Client: My target is a putative Fis-like DNA-binding protein from Pseudomonadota: MAKSGGKKAPQKKQIKKSAESISHCVERALDNYFEDMDGHDPANIYELVLSQTEKPMLEVVLRQAQGNITKSAEILGINRATLRKKLKKYDLE

The starting design is an antibody Fv: VH: QVQLVQSGAEVKKPGASVKVSCKAFGYTFTTRALHWVRQAPGQGLEWVGWINPKKGKTRYAQKFQGRVTMTRDTSISTAYMELSRLRSDDTAVYYCARLAFGGNDKGDSWGQGTMVTVSS VL: DIQMTQSPSSVSASVGDRVTIACQASQYIVDMFNWYQQRPGKAPQLLIYAASNLASGVPSRFSGSGSGTDFTLTINSLQPEDFATYYCQQYAPPPLTFGGGTKLEIK

Predicted structure:
């Protein structure tokens, strides 16, 4: 039996962008941030990461719900009052 | 007590290179990044880049990629910025600075500035 | 890159006046934002850090406000030493970017 040492090349079509999860994106971005800020005393990392992820999440969900606040809150799994506070925070209302 | 002392003014012709030094006093040199910021006469502030003195890692503004090199000598607590292929619009005062970014990072310190004049 | 748009580019005022300087970021930067003062012939010096906190030794007549994209520096009861150029600056992501400056001149 011939050894398949001449293994065929990696699959032509790379698995879709779904190979890079939201968590990997955040980890990579934050690793880069700490490298850039090495030699500084970083502050507000929680709010930086939250705002950088939360705002685009709200924008996408609003677009999917065609601006409907009740539907957006349902999709996000948060109550409508909470959603309105977040929208005001990011100047999205 | 923190003090950053820069090398003296330079006059260069287009196409030359310049190397500006920044010697640090009053703190442990390797504990804080050093930034380089320039200011053309009558103009605003422009970030050139930074160096992590402990690791030697650098990051440059896109505009200067390929023309700027930032280095340091930790044994004499000195950072350097070298800018090559000079042109007349590189005429500026070049500052080294310890910048502050909130948190416990509450004070800044700037060098006195180094005037680099590029003229034929 | 994040653009910092500062206005006005210059303002004339008298001792004792109240002055407000605005700065707008092209992207949301939380409060990762500083104000600097630069007197003629001198290096810049930190005035306000994290949008609203006075740097050490800065008089209480200075105040900063804002978050996200819109920031304001207010100087109450101008003093002679306050006639300088003021710069805003963001540090949310590199590259660090500065506003174009506001020159505060004596009227």

How does it sit?

Consultant: It has no reliably predicted pose. All structures and binding changes here come from computational modelling, not measurement. Numbering runs sequentially along each chain.

Client: What does light-chain Y28E do, given that the tyrosine has no assignable contacts?

Consultant: Predicted affinity is about the same, so the start remains our baseline. The glutamate rests against target S51, with a backbone hydrogen bond to Q52.

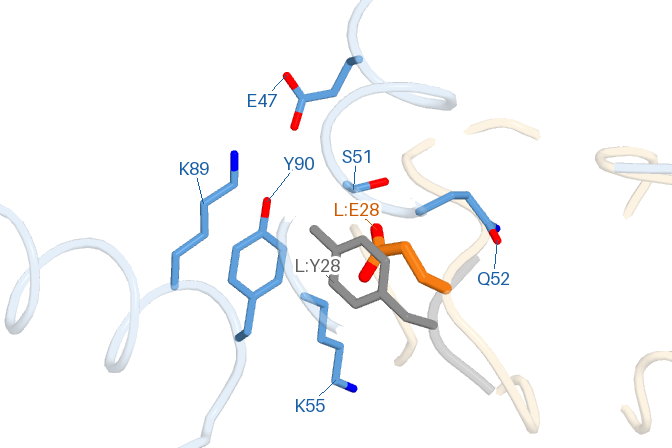
Light-chain Y28E is shown with the old side chain gray, the new orange, and target residues, including S51 and Q52, blue. Dashes in these pictures mark polar contacts in a single prediction; the discussion ignores those that don't recur across predictions.

Client: And light-chain P94F, where the proline likewise has no defined partner?

Consultant: This mutant outperforms in silico and becomes the baseline. The phenylalanine lies against target D36, and its broader surface may help settle the pose.

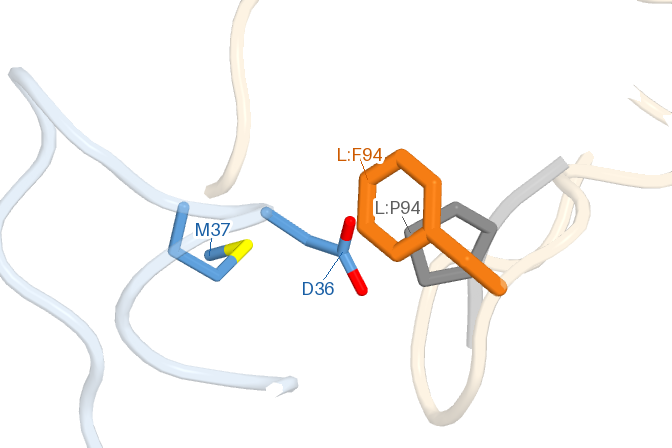
Light-chain P94F appears beside target D36 and M37.

Client: Light-chain Y91 touches target M37 and has a backbone hydrogen bond to Y33. What about Y91V?

Consultant: It comes out behind in the prediction, with no dependable pose. Valine may be too short to reach target M37.

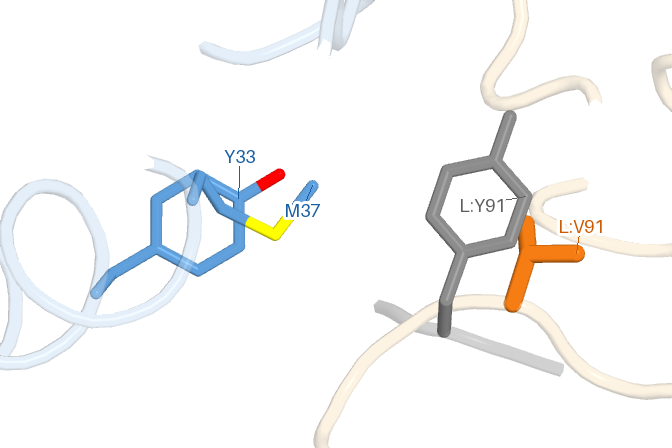
Light-chain Y91V appears with target Y33 and M37.

Client: Suppose we combine heavy-chain W50Y and G103K with light-chain A92K? The tryptophan contacts target E35 and hydrogen-bonds to D36, the glycine grazes D41, and the alanine brushes Y33 and L48.

Consultant: The prediction is level, so the baseline stays. The tyrosine meets target H40 and the D36 backbone, and light-chain K92 meets target L48 and Q52, while heavy-chain K103 finds no steady partner. Losing salt bridges to target E35 may offset the gains.

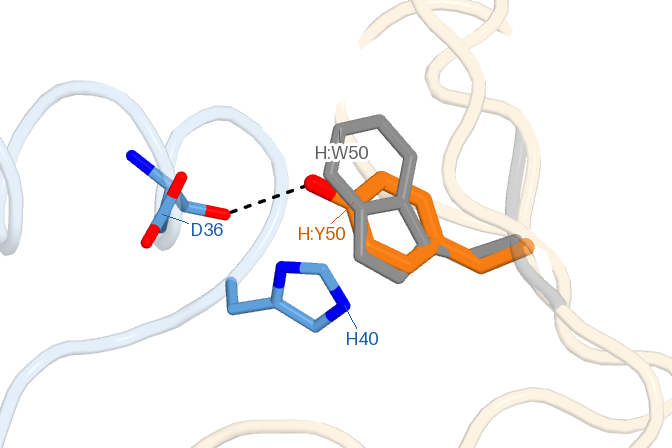
Heavy-chain W50Y appears near target D36 and H40, with the old binder laid onto the new pose.

Client: Heavy-chain N52 hydrogen-bonds to target D38. How does N52D fare?

Consultant: It is predicted to destabilize the complex. The pose becomes uncertain, plausibly because two carboxylates would repel each other.

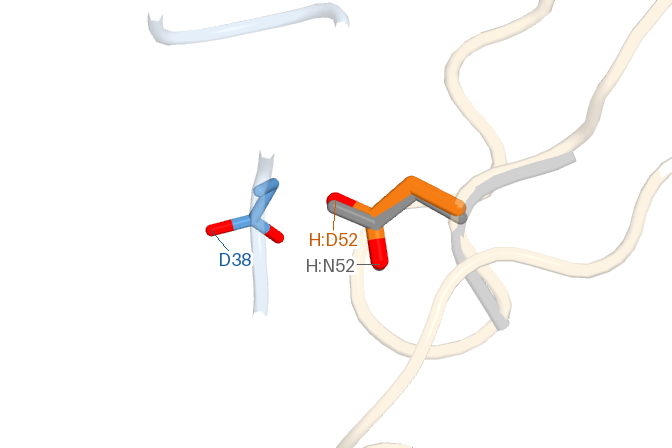
Heavy-chain N52D is overlaid on the earlier pose beside target D38.

Client: What if light-chain F94, which rests on target D36, becomes lysine?

Consultant: Predicted affinity is far lower for F94K, and no clear pose emerges. Opposite charge apparently cannot replace the ring's packing.

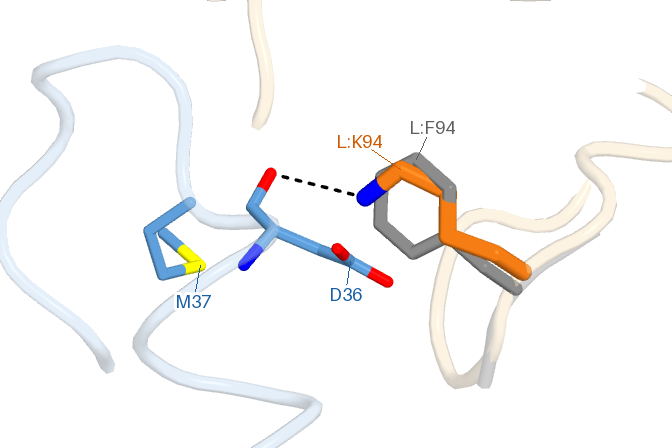
Light-chain F94K is drawn with target D36 and M37.

Client: How about heavy-chain R32Y with light-chain V30Q? The arginine hydrogen-bonds to the target G39 backbone, and the valine touches target N44, E47 and L48.

Consultant: The pair underperforms in silico and cannot be placed reliably. Polar glutamine may fit poorly against target L48, but either substitution could be responsible.

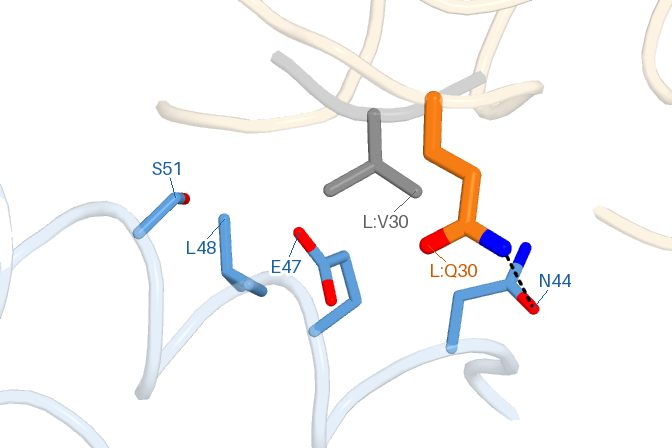
Light-chain V30Q appears among target N44, E47, L48 and S51.

Client: Heavy-chain G103 only skims target D41. What happens with G103W?

Consultant: Predicted affinity hardly moves, and the baseline stands. Like lysine earlier, tryptophan finds no lasting contact, suggesting there is little here to grip.

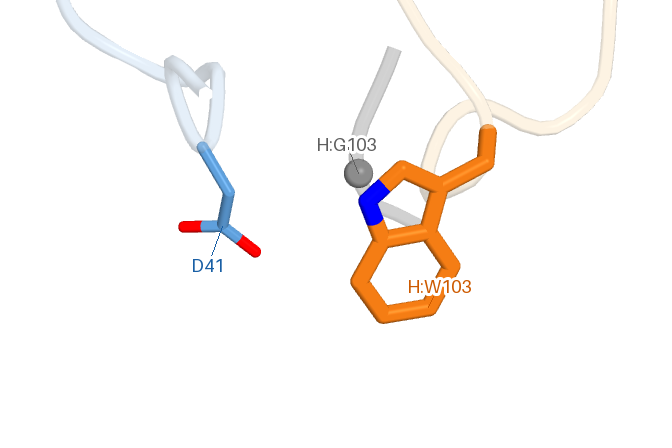
Heavy-chain G103W is shown with target D41.

Client: Consider heavy-chain R32L and F101S with light-chain Y28H. On the target, the arginine contacts G39, the phenylalanine M37 and H40, and the tyrosine E47, S51, Q52 and Y90.

Consultant: That mutant comes out far behind in the prediction, without a settled pose. Shrinking two aromatic side chains may cost packing, though the three effects cannot be separated.

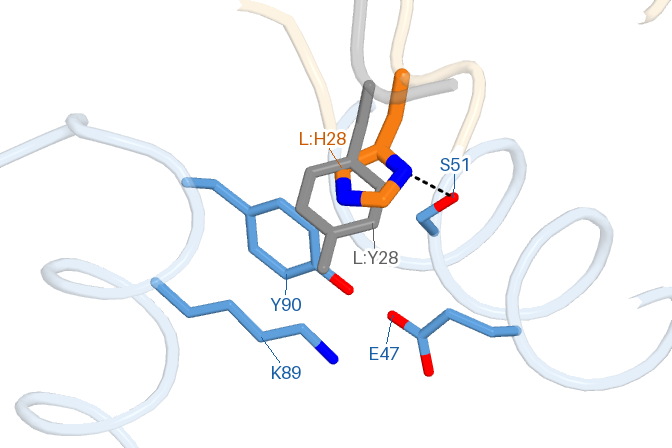
Light-chain Y28H appears with target E47, S51, K89 and Y90.

Client: And heavy-chain F101R alone, replacing the ring against target M37 and H40?

Consultant: Predicted affinity is lower, and the placement is unclear. A charged group probably suits the methionine's nonpolar surface poorly.

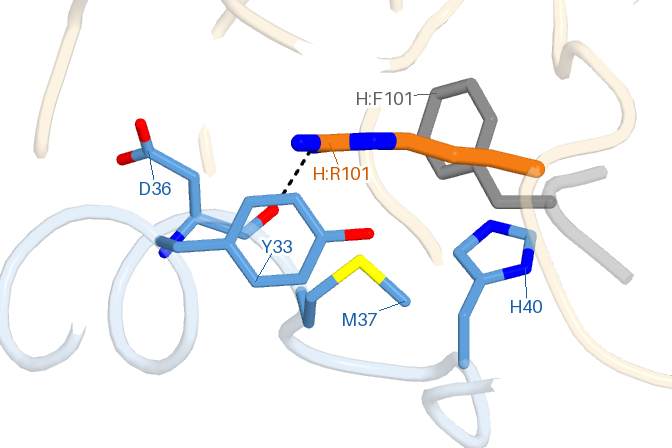
Heavy-chain F101R is drawn near target Y33, D36, M37 and H40.

Client: What of heavy-chain R32I with light-chain M32F? The arginine meets target G39, and the methionine lies against target N44 and L48.

Consultant: Together they are predicted to stabilize the complex, and both enter the baseline. Isoleucine gives up the backbone hydrogen bond but packs against target G39 and H40. Phenylalanine keeps the methionine's partners and adds target Y33 and I45. Fuller nonpolar packing is a likely reason, though neither substitution is tested alone.

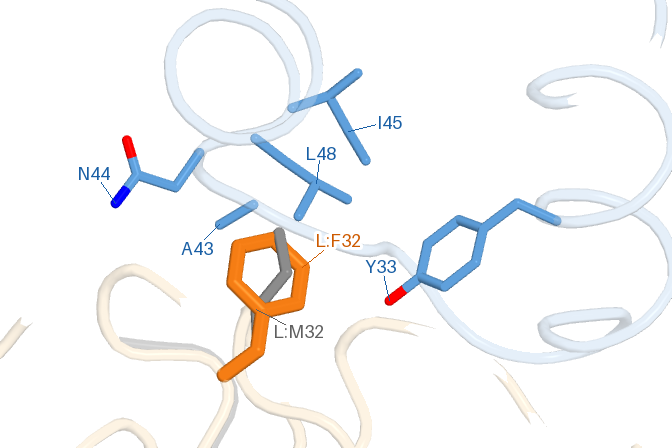
Light-chain M32F appears among target Y33, N44, I45 and L48.

Client: Heavy-chain I32 now covers target G39 and H40, while heavy-chain R59 forms salt bridges with target E35 and D36. What do I32H and R59Y do together?

Consultant: They underperform badly in silico, leaving no trustworthy pose. Removing a positive charge beside two acids is a plausible cause, but the histidine may contribute.

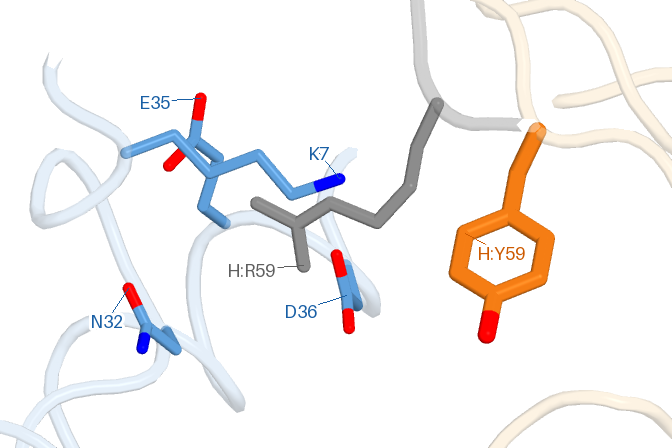
Heavy-chain R59Y is shown with target residues including E35 and D36.

Client: Heavy-chain W50 leans on target E35 and hydrogen-bonds to D36. What about W50N?

Consultant: It ties in the prediction and is not kept. Asparagine makes no steady contact, but a new salt bridge between heavy-chain K55 and target D38 may compensate.

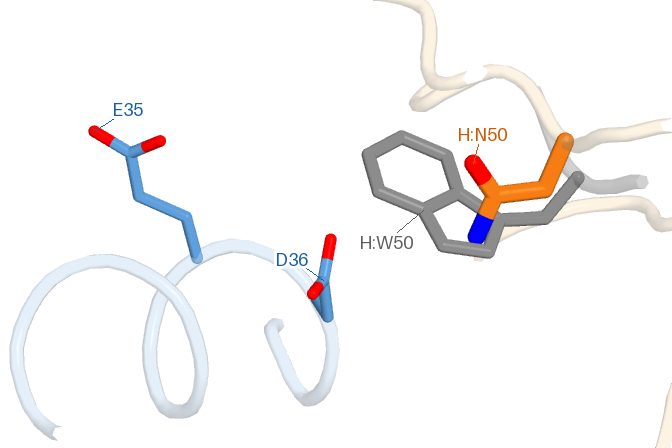
Heavy-chain W50N appears beside target E35 and D36.

Client: And heavy-chain A33Q, where the alanine scarcely reaches target D38?

Consultant: Predicted affinity is higher, making this the baseline. Glutamine lies along target D38 and hydrogen-bonds to the E35 backbone. Its reach and amide group seem to outweigh a lost salt bridge between heavy-chain R59 and target E35.

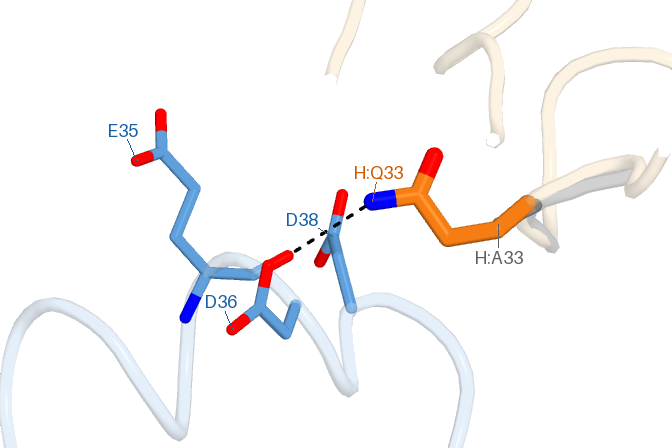
Heavy-chain A33Q is drawn with target E35, D36 and D38.

Client: Take heavy-chain D105E with light-chain Y28F and F94W. On the target, the aspartate hydrogen-bonds to H40, the tyrosine contacts S51, Q52 and Y90, and the phenylalanine touches D36 and M37.

Consultant: The trio is predicted to destabilize the complex. All three new residues still contact the target, but heavy-chain Q33 trades target E35 and D38 for D36 and H40. The contacts don't clearly explain the decline.

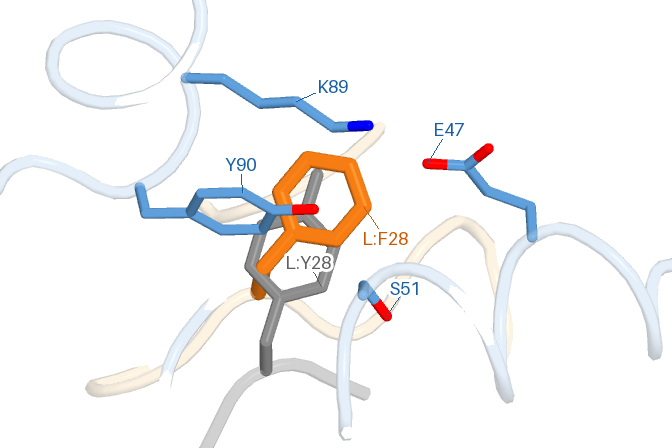
Light-chain Y28F appears near target E47, S51, K89 and Y90.

Client: Light-chain A92 sits against target L48. How does A92W compare?

Consultant: It underperforms in silico. Tryptophan adds target Y33 and M37, but light-chain V30, F32 and Y91 each lose a contact, so its bulk probably displaces its neighbours.

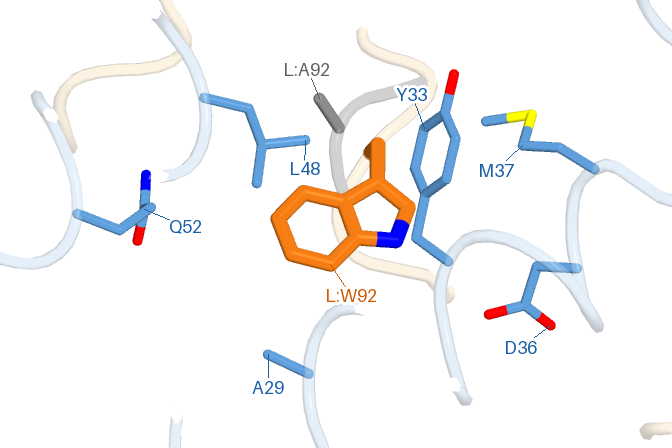
Light-chain A92W is shown with target residues including Y33, M37 and L48.

Client: What about light-chain F94Y, at the ring touching target D36 and M37?

Consultant: Predicted affinity is much lower. Tyrosine keeps both partners and hydrogen-bonds to the target D36 backbone, while heavy-chain Q33 loses its packing against target D38. Burying a hydroxyl may be costly, but the contacts don't account for so large a drop.

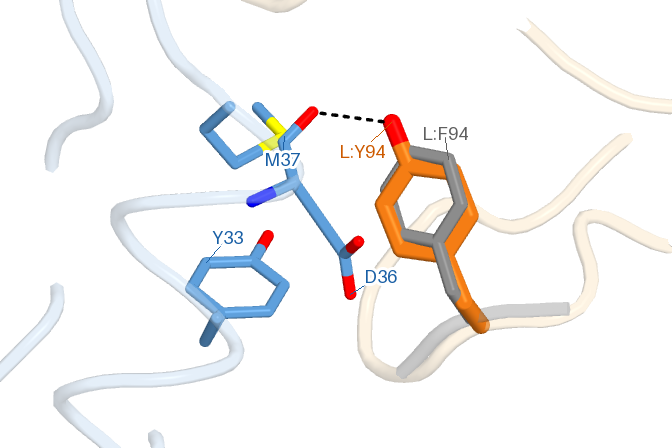
Light-chain F94Y appears beside target Y33, D36 and M37.

Client: And heavy-chain F101L with light-chain Y28E and P93L? On the target, the phenylalanine meets M37 and H40, the tyrosine meets S51, Q52 and Y90, and the proline grazes Y33.

Consultant: This mutant comes out ahead in the prediction, and all three substitutions are kept. Both leucines retain their predecessors' contacts, while the glutamate adds a salt bridge to target K55. That pairing may help, but Y28E alone made little difference in the starting design, so the credit stays with the combination.

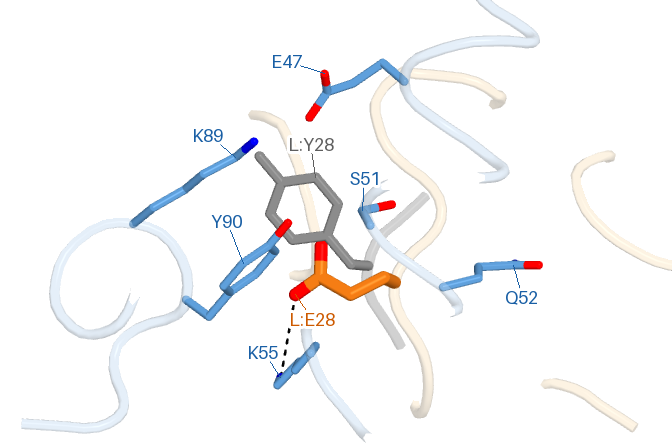
Light-chain Y28E is drawn with target residues including S51, Q52, K55 and Y90.

Client: Which design is best overall?

Consultant: That last mutant, which has a confidently modelled interface and far higher predicted affinity than the start. It carries heavy-chain R32I, A33Q and F101L with light-chain Y28E, M32F, P93L and P94F: VH: QVQLVQSGAEVKKPGASVKVSCKAFGYTFTTIQLHWVRQAPGQGLEWVGWINPKKGKTRYAQKFQGRVTMTRDTSISTAYMELSRLRSDDTAVYYCARLALGGNDKGDSWGQGTMVTVSS VL: DIQMTQSPSSVSASVGDRVTIACQASQEIVDFFNWYQQRPGKAPQLLIYAASNLASGVPSRFSGSGSGTDFTLTINSLQPEDFATYYCQQYALFPLTFGGGTKLEIK

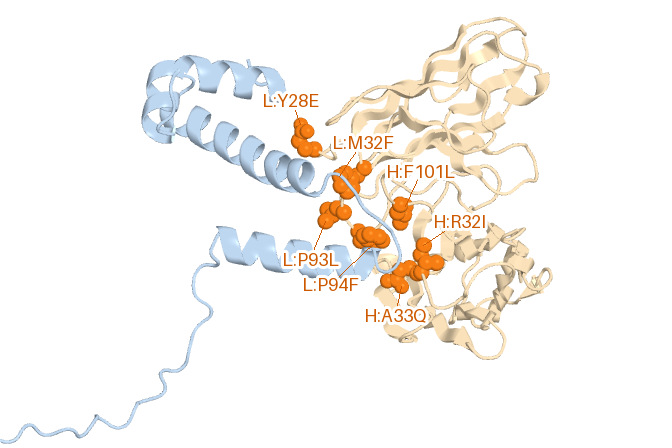
The final complex shows the target pale blue, the binder pale orange, and side chains changed from the start as orange spheres.

Client: So what does this target want from a binder?

Consultant: Along the target's acidic E35, D36 and D38, the predictions favor hydrogen-bond donors and positive charges: heavy-chain Q33, N52, K57 and R59. They also favor nonpolar packing, with light-chain F94 and heavy-chain L101 around target M37, heavy-chain I32 over target G39 and H40, and light-chain V30 and F32 against target L48. Acidic light-chain E28 complements target K55. Of the retained substitutions, only light-chain P94F and heavy-chain A33Q show a benefit on their own.

The predictions disfavor an acid at heavy-chain 52, arginine at heavy-chain 101, valine at light-chain 91, tryptophan at light-chain 92, and lysine or tyrosine at light-chain 94. Heavy-chain 50 and 103 tolerate the replacements tried, without gain. Even beside the target's acids, the predictions favor keeping the side chains at light-chain 94 and heavy-chain 101 nonpolar.